Fitting a minibinder to a bacterial GGDEF domain-containing protein

How can a small helical protein cover a greasy surface while satisfying the polar groups around it? This site on a bacterial GGDEF domain-containing protein mixes aromatic and aliphatic side chains with acids, bases and exposed loop backbone. Burying hydrocarbon is generally favorable, but a polar group stripped of water needs a new partner.

The target sequence is MASTSFYEQGSKLLTPSAFEFVLDTELKRAVRSQSFLTLVVLEAAREWDGMTVTADDGTVHEVAQIIGREVRDTDLLGHTDRGTVALVLLDADFEHSTRVIDRLISRIENYEFPTALRVAVGAACYPTHAVDAETLKRQAMSRPIAQWRGGPSHDRTSDRN

The starting binder, 74 residues long, is MSRSPALRLRYFWMHRAALAIDDPATRRRLFELLDRAFATDDPDEAERLRREFEAELGRNSPRARRLLRRFLRR

Folding the sequences together gives this model.
Amino acid sequence: MASTSFYEQGSKLLTPSAFEFVLDTELKRAVRSQSFLTLVVLEAAREWDGMTVTADDGTVHEVAQIIGREVRDTDLLGHTDRGTVALVLLDADFEHSTRVIDRLISRIENYEFPTALRVAVGAACYPTHAVDAETLKRQAMSRPIAQWRGGPSHDRTSDRN
Amino acid sequence: MSRSPALRLRYFWMHRAALAIDDPATRRRLFELLDRAFATDDPDEAERLRREFEAELGRNSPRARRLLRRFLRR
């Protein structure tokens, strides 16, 4: 087991392969025990010159840090694709998971990113939305719960008056 | 890794519990115990090393040991 690294260097952010392994294996356990499992997918993008551009790794790491402050050590966070962070909430039905997601959204909305940022959040719950890992991921990515834009304001003086 | 998914998941959760320990010397000892426990083919030695891991973990974080035991029993 010493030959396997689960995390990206300097973080508790699971590598794509580690996240896939843990999600698949924990989902199998949830099926056996008839437990809930929720997958949350957060896609970060910048708007630049009228186009949506995938967020860079630095921005993704900032988002991951915000999430990491709001979740338990038992919640699993992975850097699953460019611009994308995924979160597994163990033993959490969709209603419980929605409350966690609302808290994450609030923290991200209140964070001052150096550039305007758009974050899309989707979620899917076993067994509510899917019964296998592939379908769960697909459902989480196709069911946006929220989209918002963060970033500095250009006209803060007029807002104060 | 040639072991079953269940054994790999057990290693994952034990490794994660050790990451919660702030003291670097303790954390290193926990990783050494873990790697030895999963490398040996002797089941009695493996069980002894896993028990030593849990004892060391519990001395440094009783909460981390309780959480680990809960996950391993699932």

All structures and binding outcomes here are computed rather than measured. Each variant is made from the running best, initially the starting binder, and compared with it.

We begin with Arg8Leu, in the binder's first helix, where arginine leans on target Phe21. The predicted call: no difference. Leucine reaches target Met1 and Phe6 as well as Phe21, but the added contact brings no evident gain, and the edit is not kept.

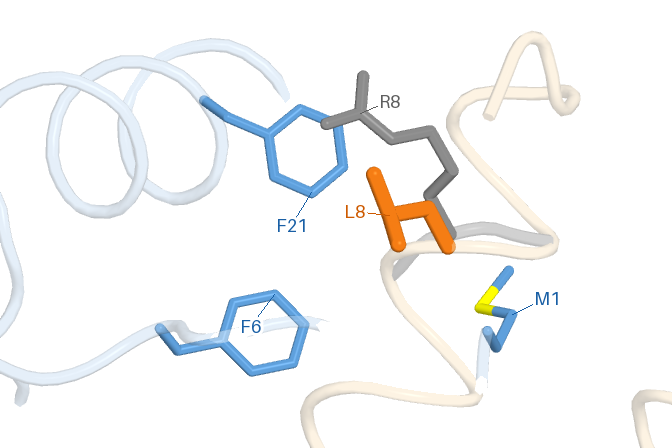
Arg8Leu near target Met1, Phe6 and Phe21, with the old side chain gray, the new one orange and target residues blue. The close-ups each come from a single predicted structure, whose polar contacts are dashed; the description keeps to bonds found in a majority of the models.

Next come Leu7Met, Leu9Lys, Leu19Met and Arg74Phe. Binder Leu7 has no steady contact, Leu9 meets target Thr25 and Glu26, and Leu19 meets target Tyr7. The binder's terminal Arg74 forms a salt bridge with target Glu26, close to the like-charged Arg29. Against the running best, this set likely loses on binding by a wide margin. No reliable complex emerges. Removing the salt bridge may matter, but the edits cannot be separated.

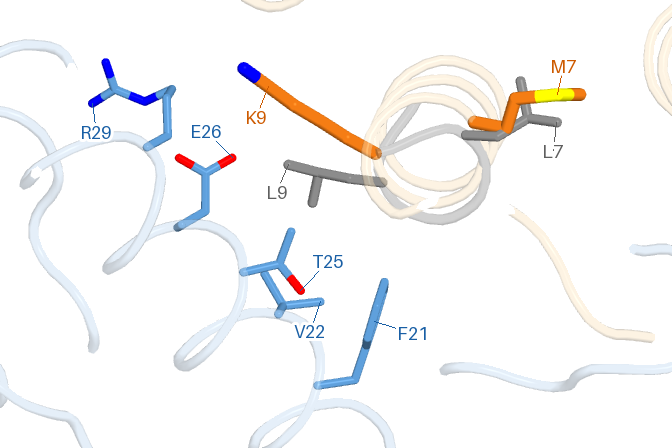
Leu9Lys and Leu7Met, laid onto the earlier pose, near target Phe21, Thr25 and Glu26.

Phe12Met replaces a binder ring nestled among target Phe6, Leu14, Val22 and Leu76. When introduced into this binder, it is predicted to impair binding severely. The model cannot place the binder with confidence. Methionine is hydrophobic too, so this pocket probably selects for shape, which a flexible, unbranched chain may supply poorly.

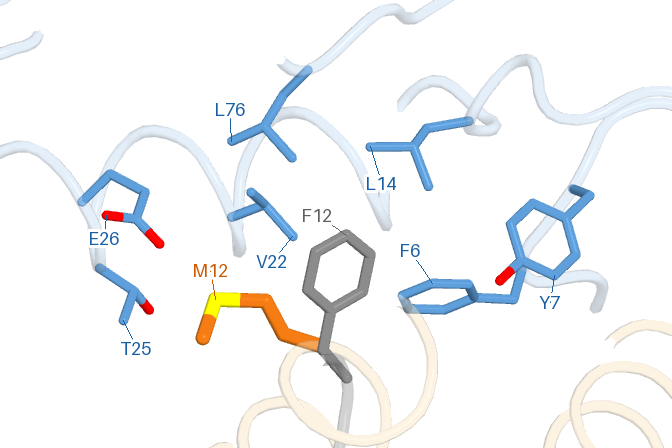
Phe12Met among target Phe6, Leu14, Val22 and Leu76.

Now take Leu9Tyr, Arg16His, Thr40Ser and Phe71Met. Binder Leu9 meets target Thr25 and Glu26, while Arg16 hydrogen-bonds to target Tyr7 and the backbone of Asp73 and Asp75. Binder Thr40 has no steady contact, and Phe71, in the fourth helix, touches target Thr74 and Leu90. Once these edits are introduced, the design becomes a tighter binder in the prediction, and all are carried forward. Tyr9 spreads across target Phe21 and Thr25 and hydrogen-bonds to Glu26 and Arg29. His16 keeps the bond to target Asp73, Met71 keeps target Thr74, and Ser40 stays uninvolved. Tyrosine's ring and hydroxyl plausibly suit this mixed surface, though its contribution is not isolated.

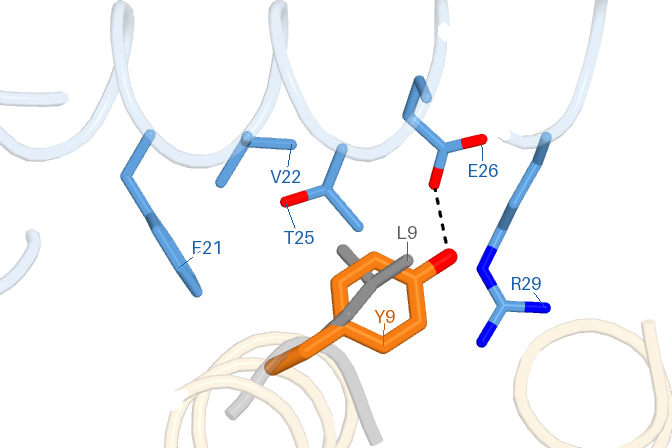
Leu9Tyr beside target Phe21, Thr25, Glu26 and Arg29.

His15Gln alters a first-helix residue that rests against target Phe6. Think of it as a predicted upgrade to binding, and it joins the running best. Glutamine hydrogen-bonds to the backbone of target Thr4 and Phe6 and touches Ser5. Its flexible amide can both donate and accept hydrogen bonds, which probably suits the exposed peptide groups of this loop.

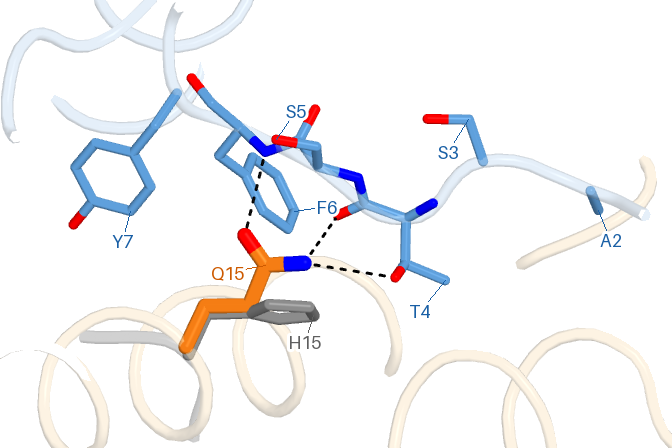
His15Gln along the target loop containing Thr4, Ser5 and Phe6.

Consider Phe12Tyr, Arg63Glu, Leu67Tyr and Arg70Val. Binder Phe12 fills the hydrophobic pocket. In the fourth helix, Arg63 forms a salt bridge with target Asp73, Leu67 lies against that aspartate, and Arg70 only grazes target Asp73 and Thr74. The predicted call: much worse. There is no dependable bound structure. A hydroxyl in the pocket and an acid facing an acid are both plausible liabilities.

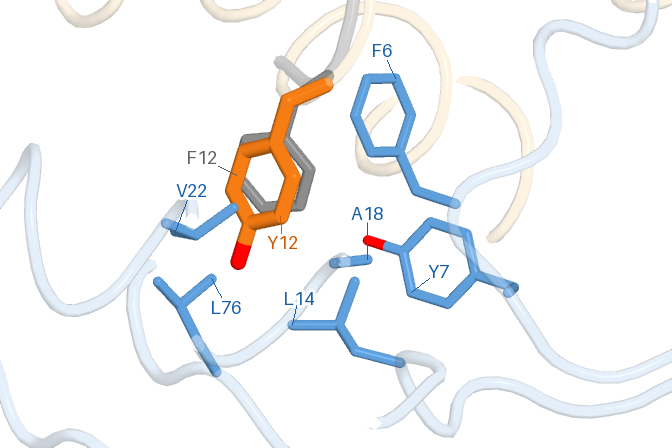
Phe12Tyr, laid onto the earlier pose, among target Phe6, Leu14, Val22 and Leu76.

Another variant combines Arg8Leu, Phe12Gly, Gln15Phe and Asp44Gly. Binder Arg8 touches target Phe21, Phe12 occupies the pocket, Gln15 bonds to the target's loop backbone, and Asp44 has no steady partner. Against the running best, the combination likely loses heavily on binding. The binder's placement becomes uncertain. Glycine would leave the pocket empty and phenylalanine cannot replace the amide's bonds, so either could be responsible.

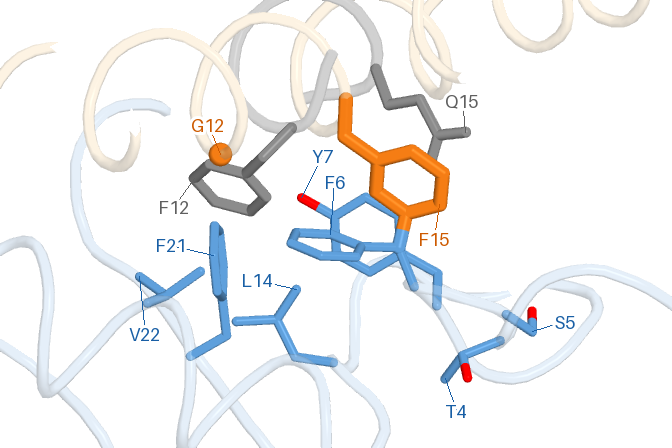
Gln15Phe and Phe12Gly near target Thr4, Phe6, Leu14 and Val22.

Phe12Trp enlarges the binder ring that sits among target Phe6, Leu14, Val22 and Leu76. When introduced, it is expected to impair binding greatly. Tryptophan retains those neighbors and adds a hydrogen bond to target Tyr7, while binder Trp13 loses touch with target Thr74. The contacts do not explain so large a drop, though the bulkier ring may strain the fit.

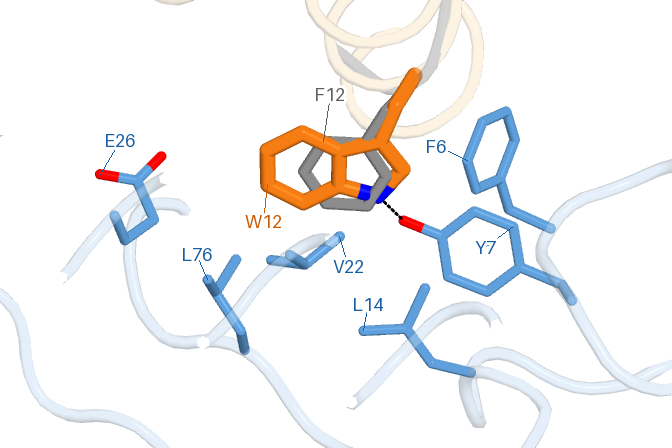
Phe12Trp among target Phe6, Tyr7, Leu14, Val22 and Leu76.

Next are Arg8Lys, Gln15Arg, Leu19Ala and Arg74Lys. Binder Arg8 touches target Phe21, Gln15 holds the target's loop, and Leu19 meets target Tyr7 and Lys12. Binder Arg74 pairs with target Glu26 and makes a backbone hydrogen bond with Arg29. Once these edits are introduced, the design becomes a far weaker binder by prediction. No trustworthy arrangement is found. Losing the amide, trimming the leucine or exchanging the guanidinium for an amine could each contribute.

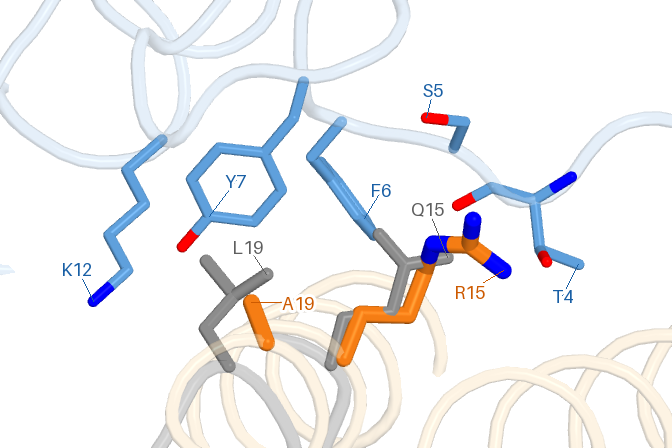
Gln15Arg and Leu19Ala, laid onto the earlier pose, near target Phe6, Tyr7 and Lys12.

Arg8Leu returns alone in the current background, where the binder's arginine still leans on target Phe21. Think of it as a neutral edit for predicted binding. Leucine simply takes over that contact, suggesting that hydrocarbon from either residue will serve. The running best keeps arginine.

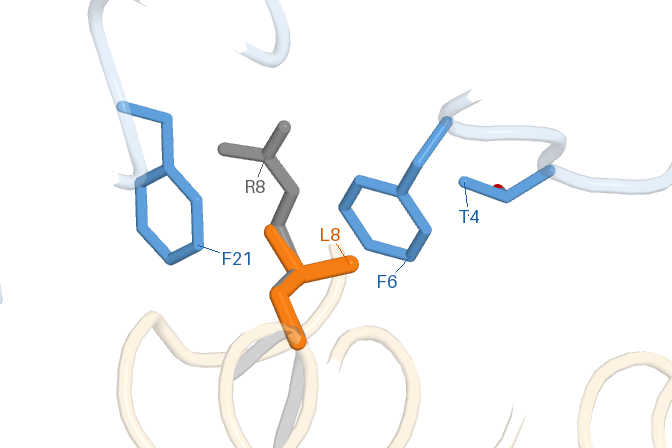
Arg8Leu near target Thr4, Phe6 and Phe21.

Arg74Asn shortens and neutralizes the binder side chain that pairs with target Glu26 beside Arg29. The computed call: much worse. Asparagine finds no steady partner, and binder Met71 leaves target Thr74 for a backbone hydrogen bond with Arg29. The salt bridge appears to be worth more than any relief of repulsion between the arginines.

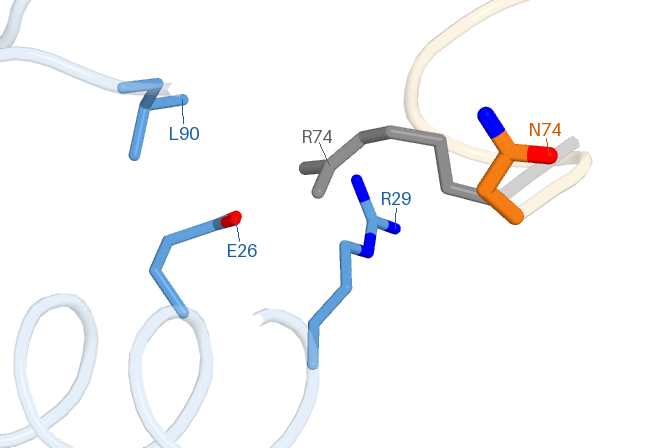
Arg74Asn near target Glu26, Arg29 and Leu90.

Asp44Gly changes a residue in the binder's third helix with no steady target contact. Against the running best, it likely ties on binding. Glycine makes no contact either, as fits a position away from the interface, and the edit is not adopted.

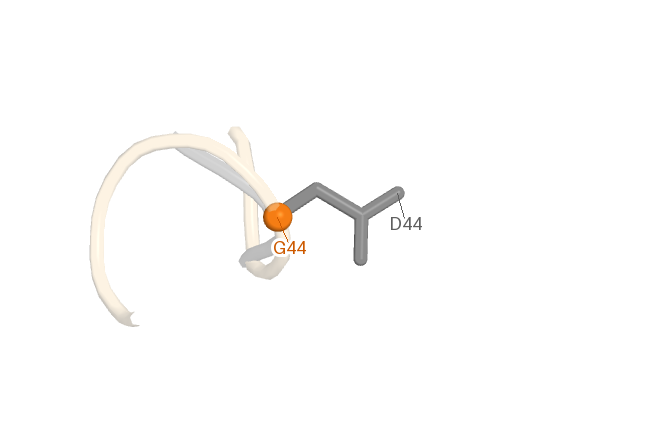
Asp44Gly, with no target residue close enough to be drawn.

His16Phe replaces a binder imidazole that, in the running best, hydrogen-bonds to target Tyr7 and the backbone of Asp73. When introduced, it is predicted to impair binding sharply. The complex cannot be modelled convincingly. Histidine and arginine both offer polar nitrogens here, whereas a phenyl ring would probably cover the target's polar groups without satisfying them.

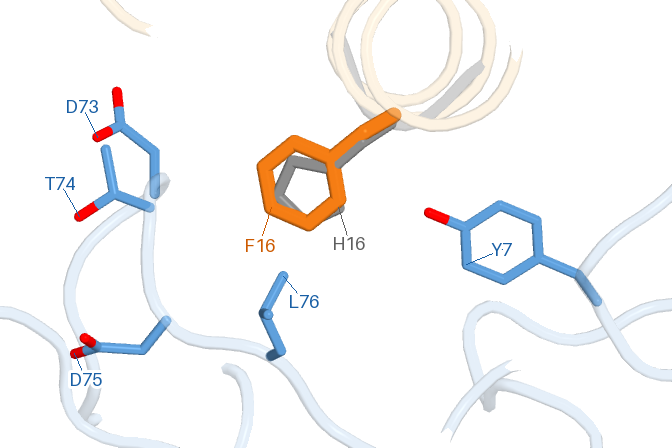
His16Phe near target Tyr7, Asp73, Asp75 and Leu76.

Arg74Tyr puts a ring in place of the binder's charged partner for target Glu26. Once it is introduced, the design becomes a much weaker binder in the model. Tyrosine lies against target Arg29, but the salt bridge is gone. Binder Tyr9 also loses target Phe21, and Met71 again shifts from target Thr74 to Arg29. As with asparagine, the missing charge is the likely cause.

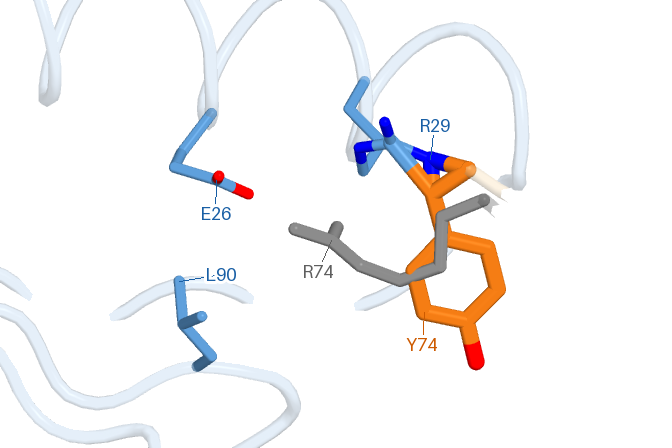
Arg74Tyr near target Glu26, Arg29 and Leu90.

Now combine Arg8Leu, Tyr9Ile, Phe12Leu and Ala20Phe, all in the first helix. Binder Arg8 touches target Phe21, Tyr9 spans target Phe21, Thr25, Glu26 and Arg29, Phe12 fills the pocket, and Ala20 has no steady contact. Think of this set as a predicted upgrade to binding, and it becomes the running best. Leu8 meets target Phe6 and Phe21, while Ile9 gives up tyrosine's hydrogen bonds and covers target Phe21, Val22 and Thr25. Leu12 trades target Leu76 for Phe21, binder His16 picks up Leu76, and Phe20 reaches target Asp73. The branched side chains may fit the hydrophobic patch better together, but no single edit can claim the gain.

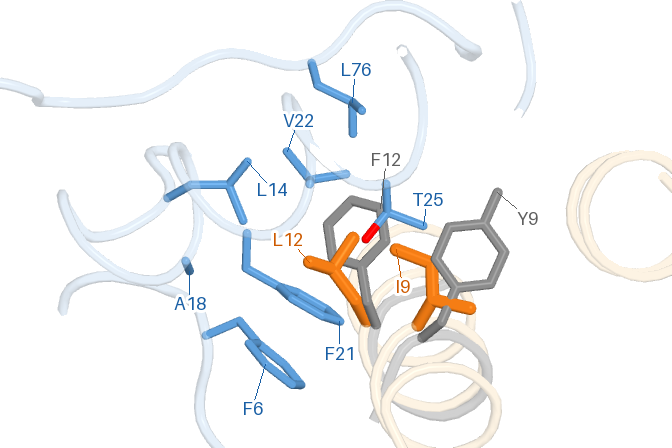
Phe12Leu and Tyr9Ile against target Phe6, Leu14, Phe21, Val22 and Thr25.

Ile9Leu, Leu12Phe, Gln15His and His16Arg restore starting residues. Binder Ile9 and Leu12 share target Phe21 and Val22, Gln15 bonds to target Thr4 and Phe6, and His16 bonds to target Tyr7 and Asp73. The predicted call: far worse. Leu9 and Phe12 make no contact with target Phe21, and His15 touches the target's loop without hydrogen bonds, although Arg16 gains a bond to the backbone of target Asp75. Losing glutamine probably contributes, given its earlier advantage over histidine.

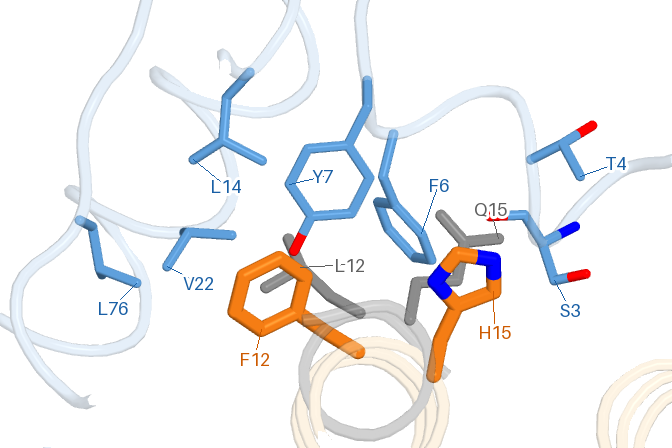
Leu12Phe and Gln15His near target Thr4, Phe6, Tyr7 and Val22.

Take Leu12Ile, Leu19Phe, Phe38Arg and Met71Asn. Binder Leu12 contacts target Phe6, Leu14, Phe21 and Val22, and Leu19 meets target Tyr7 and Lys12. Binder Phe38, in the second helix, touches target Thr4, and Met71 touches target Thr74. Against the running best, this variant likely loses badly on binding. Ile12 exchanges target Leu14 for Tyr7, Phe19 adds target Ser11, and Arg38 and Asn71 make backbone hydrogen bonds with target Thr4 and Arg29, respectively. However, binder Gln15 loses its bonds to the loop backbone and His16 its bond to target Tyr7, suggesting that the first helix sits less well.

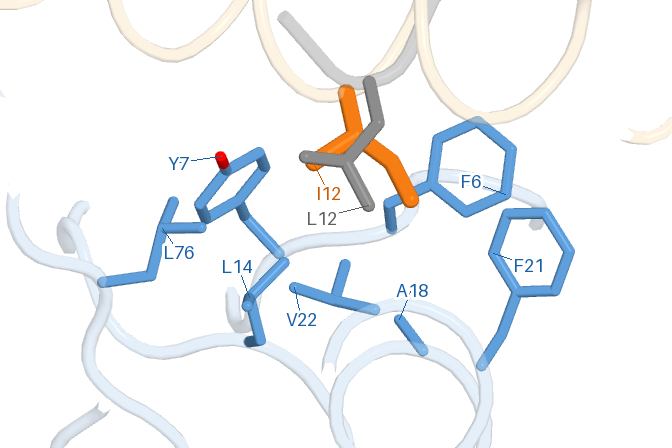
Leu12Ile among target Phe6, Tyr7, Leu14, Phe21 and Val22.

Consider Leu8Val, Leu12Ile, Ala39Gln and Met71Trp. Binder Leu8 lies against target Phe6 and Phe21, Leu12 sits in the pocket, Ala39 skims target Met1 and Ala2, and Met71 meets target Thr74. When introduced, these edits are expected to impair binding markedly. Val8 and Trp71 keep their predecessors' contacts, and Gln39 bonds to target Thr4. Ile12 misses target Leu14 and Phe21, and binder Trp13 loses its hydrogen bond to target Glu26. Isoleucine branches closer to the backbone than leucine and may fill this pocket poorly, though it is never tested alone.

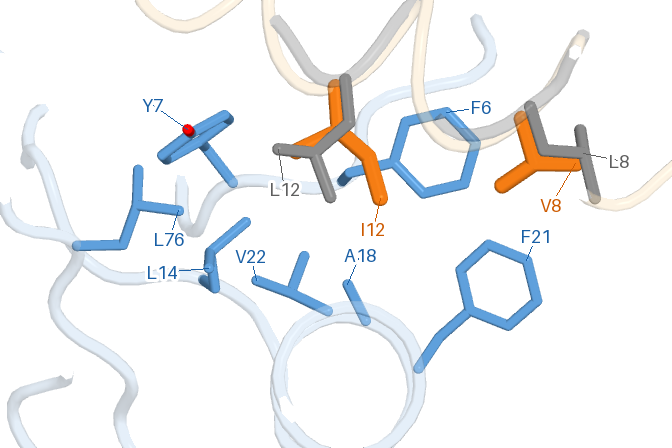
Leu12Ile and Leu8Val near target Phe6, Leu14, Phe21 and Val22.

The best design overall carries Arg8Leu, Leu9Ile, Phe12Leu, His15Gln, Arg16His, Ala20Phe, Thr40Ser and Phe71Met. It is predicted to bind far better than the starting binder, and its interface is modelled with confidence.

Its sequence is MSRSPALLIRYLWMQHAALFIDDPATRRRLFELLDRAFASDDPDEAERLRREFEAELGRNSPRARRLLRRMLRR

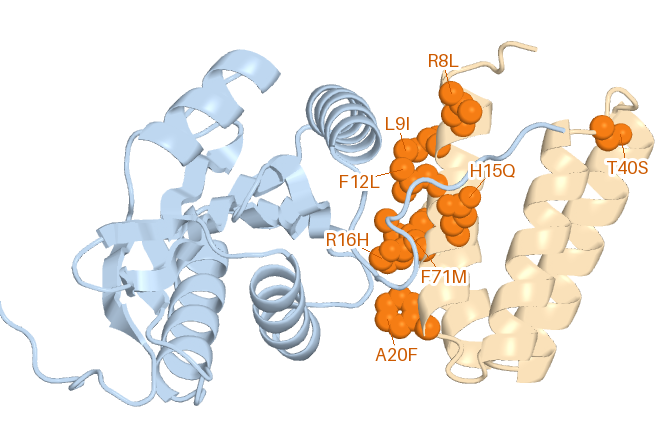
The whole final complex, with the target pale blue, the binder pale orange and side chains that differ from the start as orange spheres.

The predictions favor a closely fitted hydrophobic center with polar partners around it. Binder Leu8, Ile9 and Leu12 together cover target Phe6, Leu14, Phe21 and Val22. Position 8 accepts arginine too, but position 12 is selective: phenylalanine serves in the earlier designs and leucine in the best, while methionine and tryptophan are strongly disfavored and isoleucine is suspect.

Around that center, the models favor a glutamine amide at binder position 15 for the target's loop backbone, a hydrogen-bonding side chain such as histidine at 16 for target Tyr7 and Asp73, and arginine at 74 for target Glu26. Binder Trp13, bonded to target Glu26, and Arg63, paired with target Asp73, also belong to this interface, though neither is tested alone. The changes to avoid, by these predictions, are those that overfill or empty the pocket, replace a hydrogen-bonding group with a plain ring, or remove the terminal salt bridge.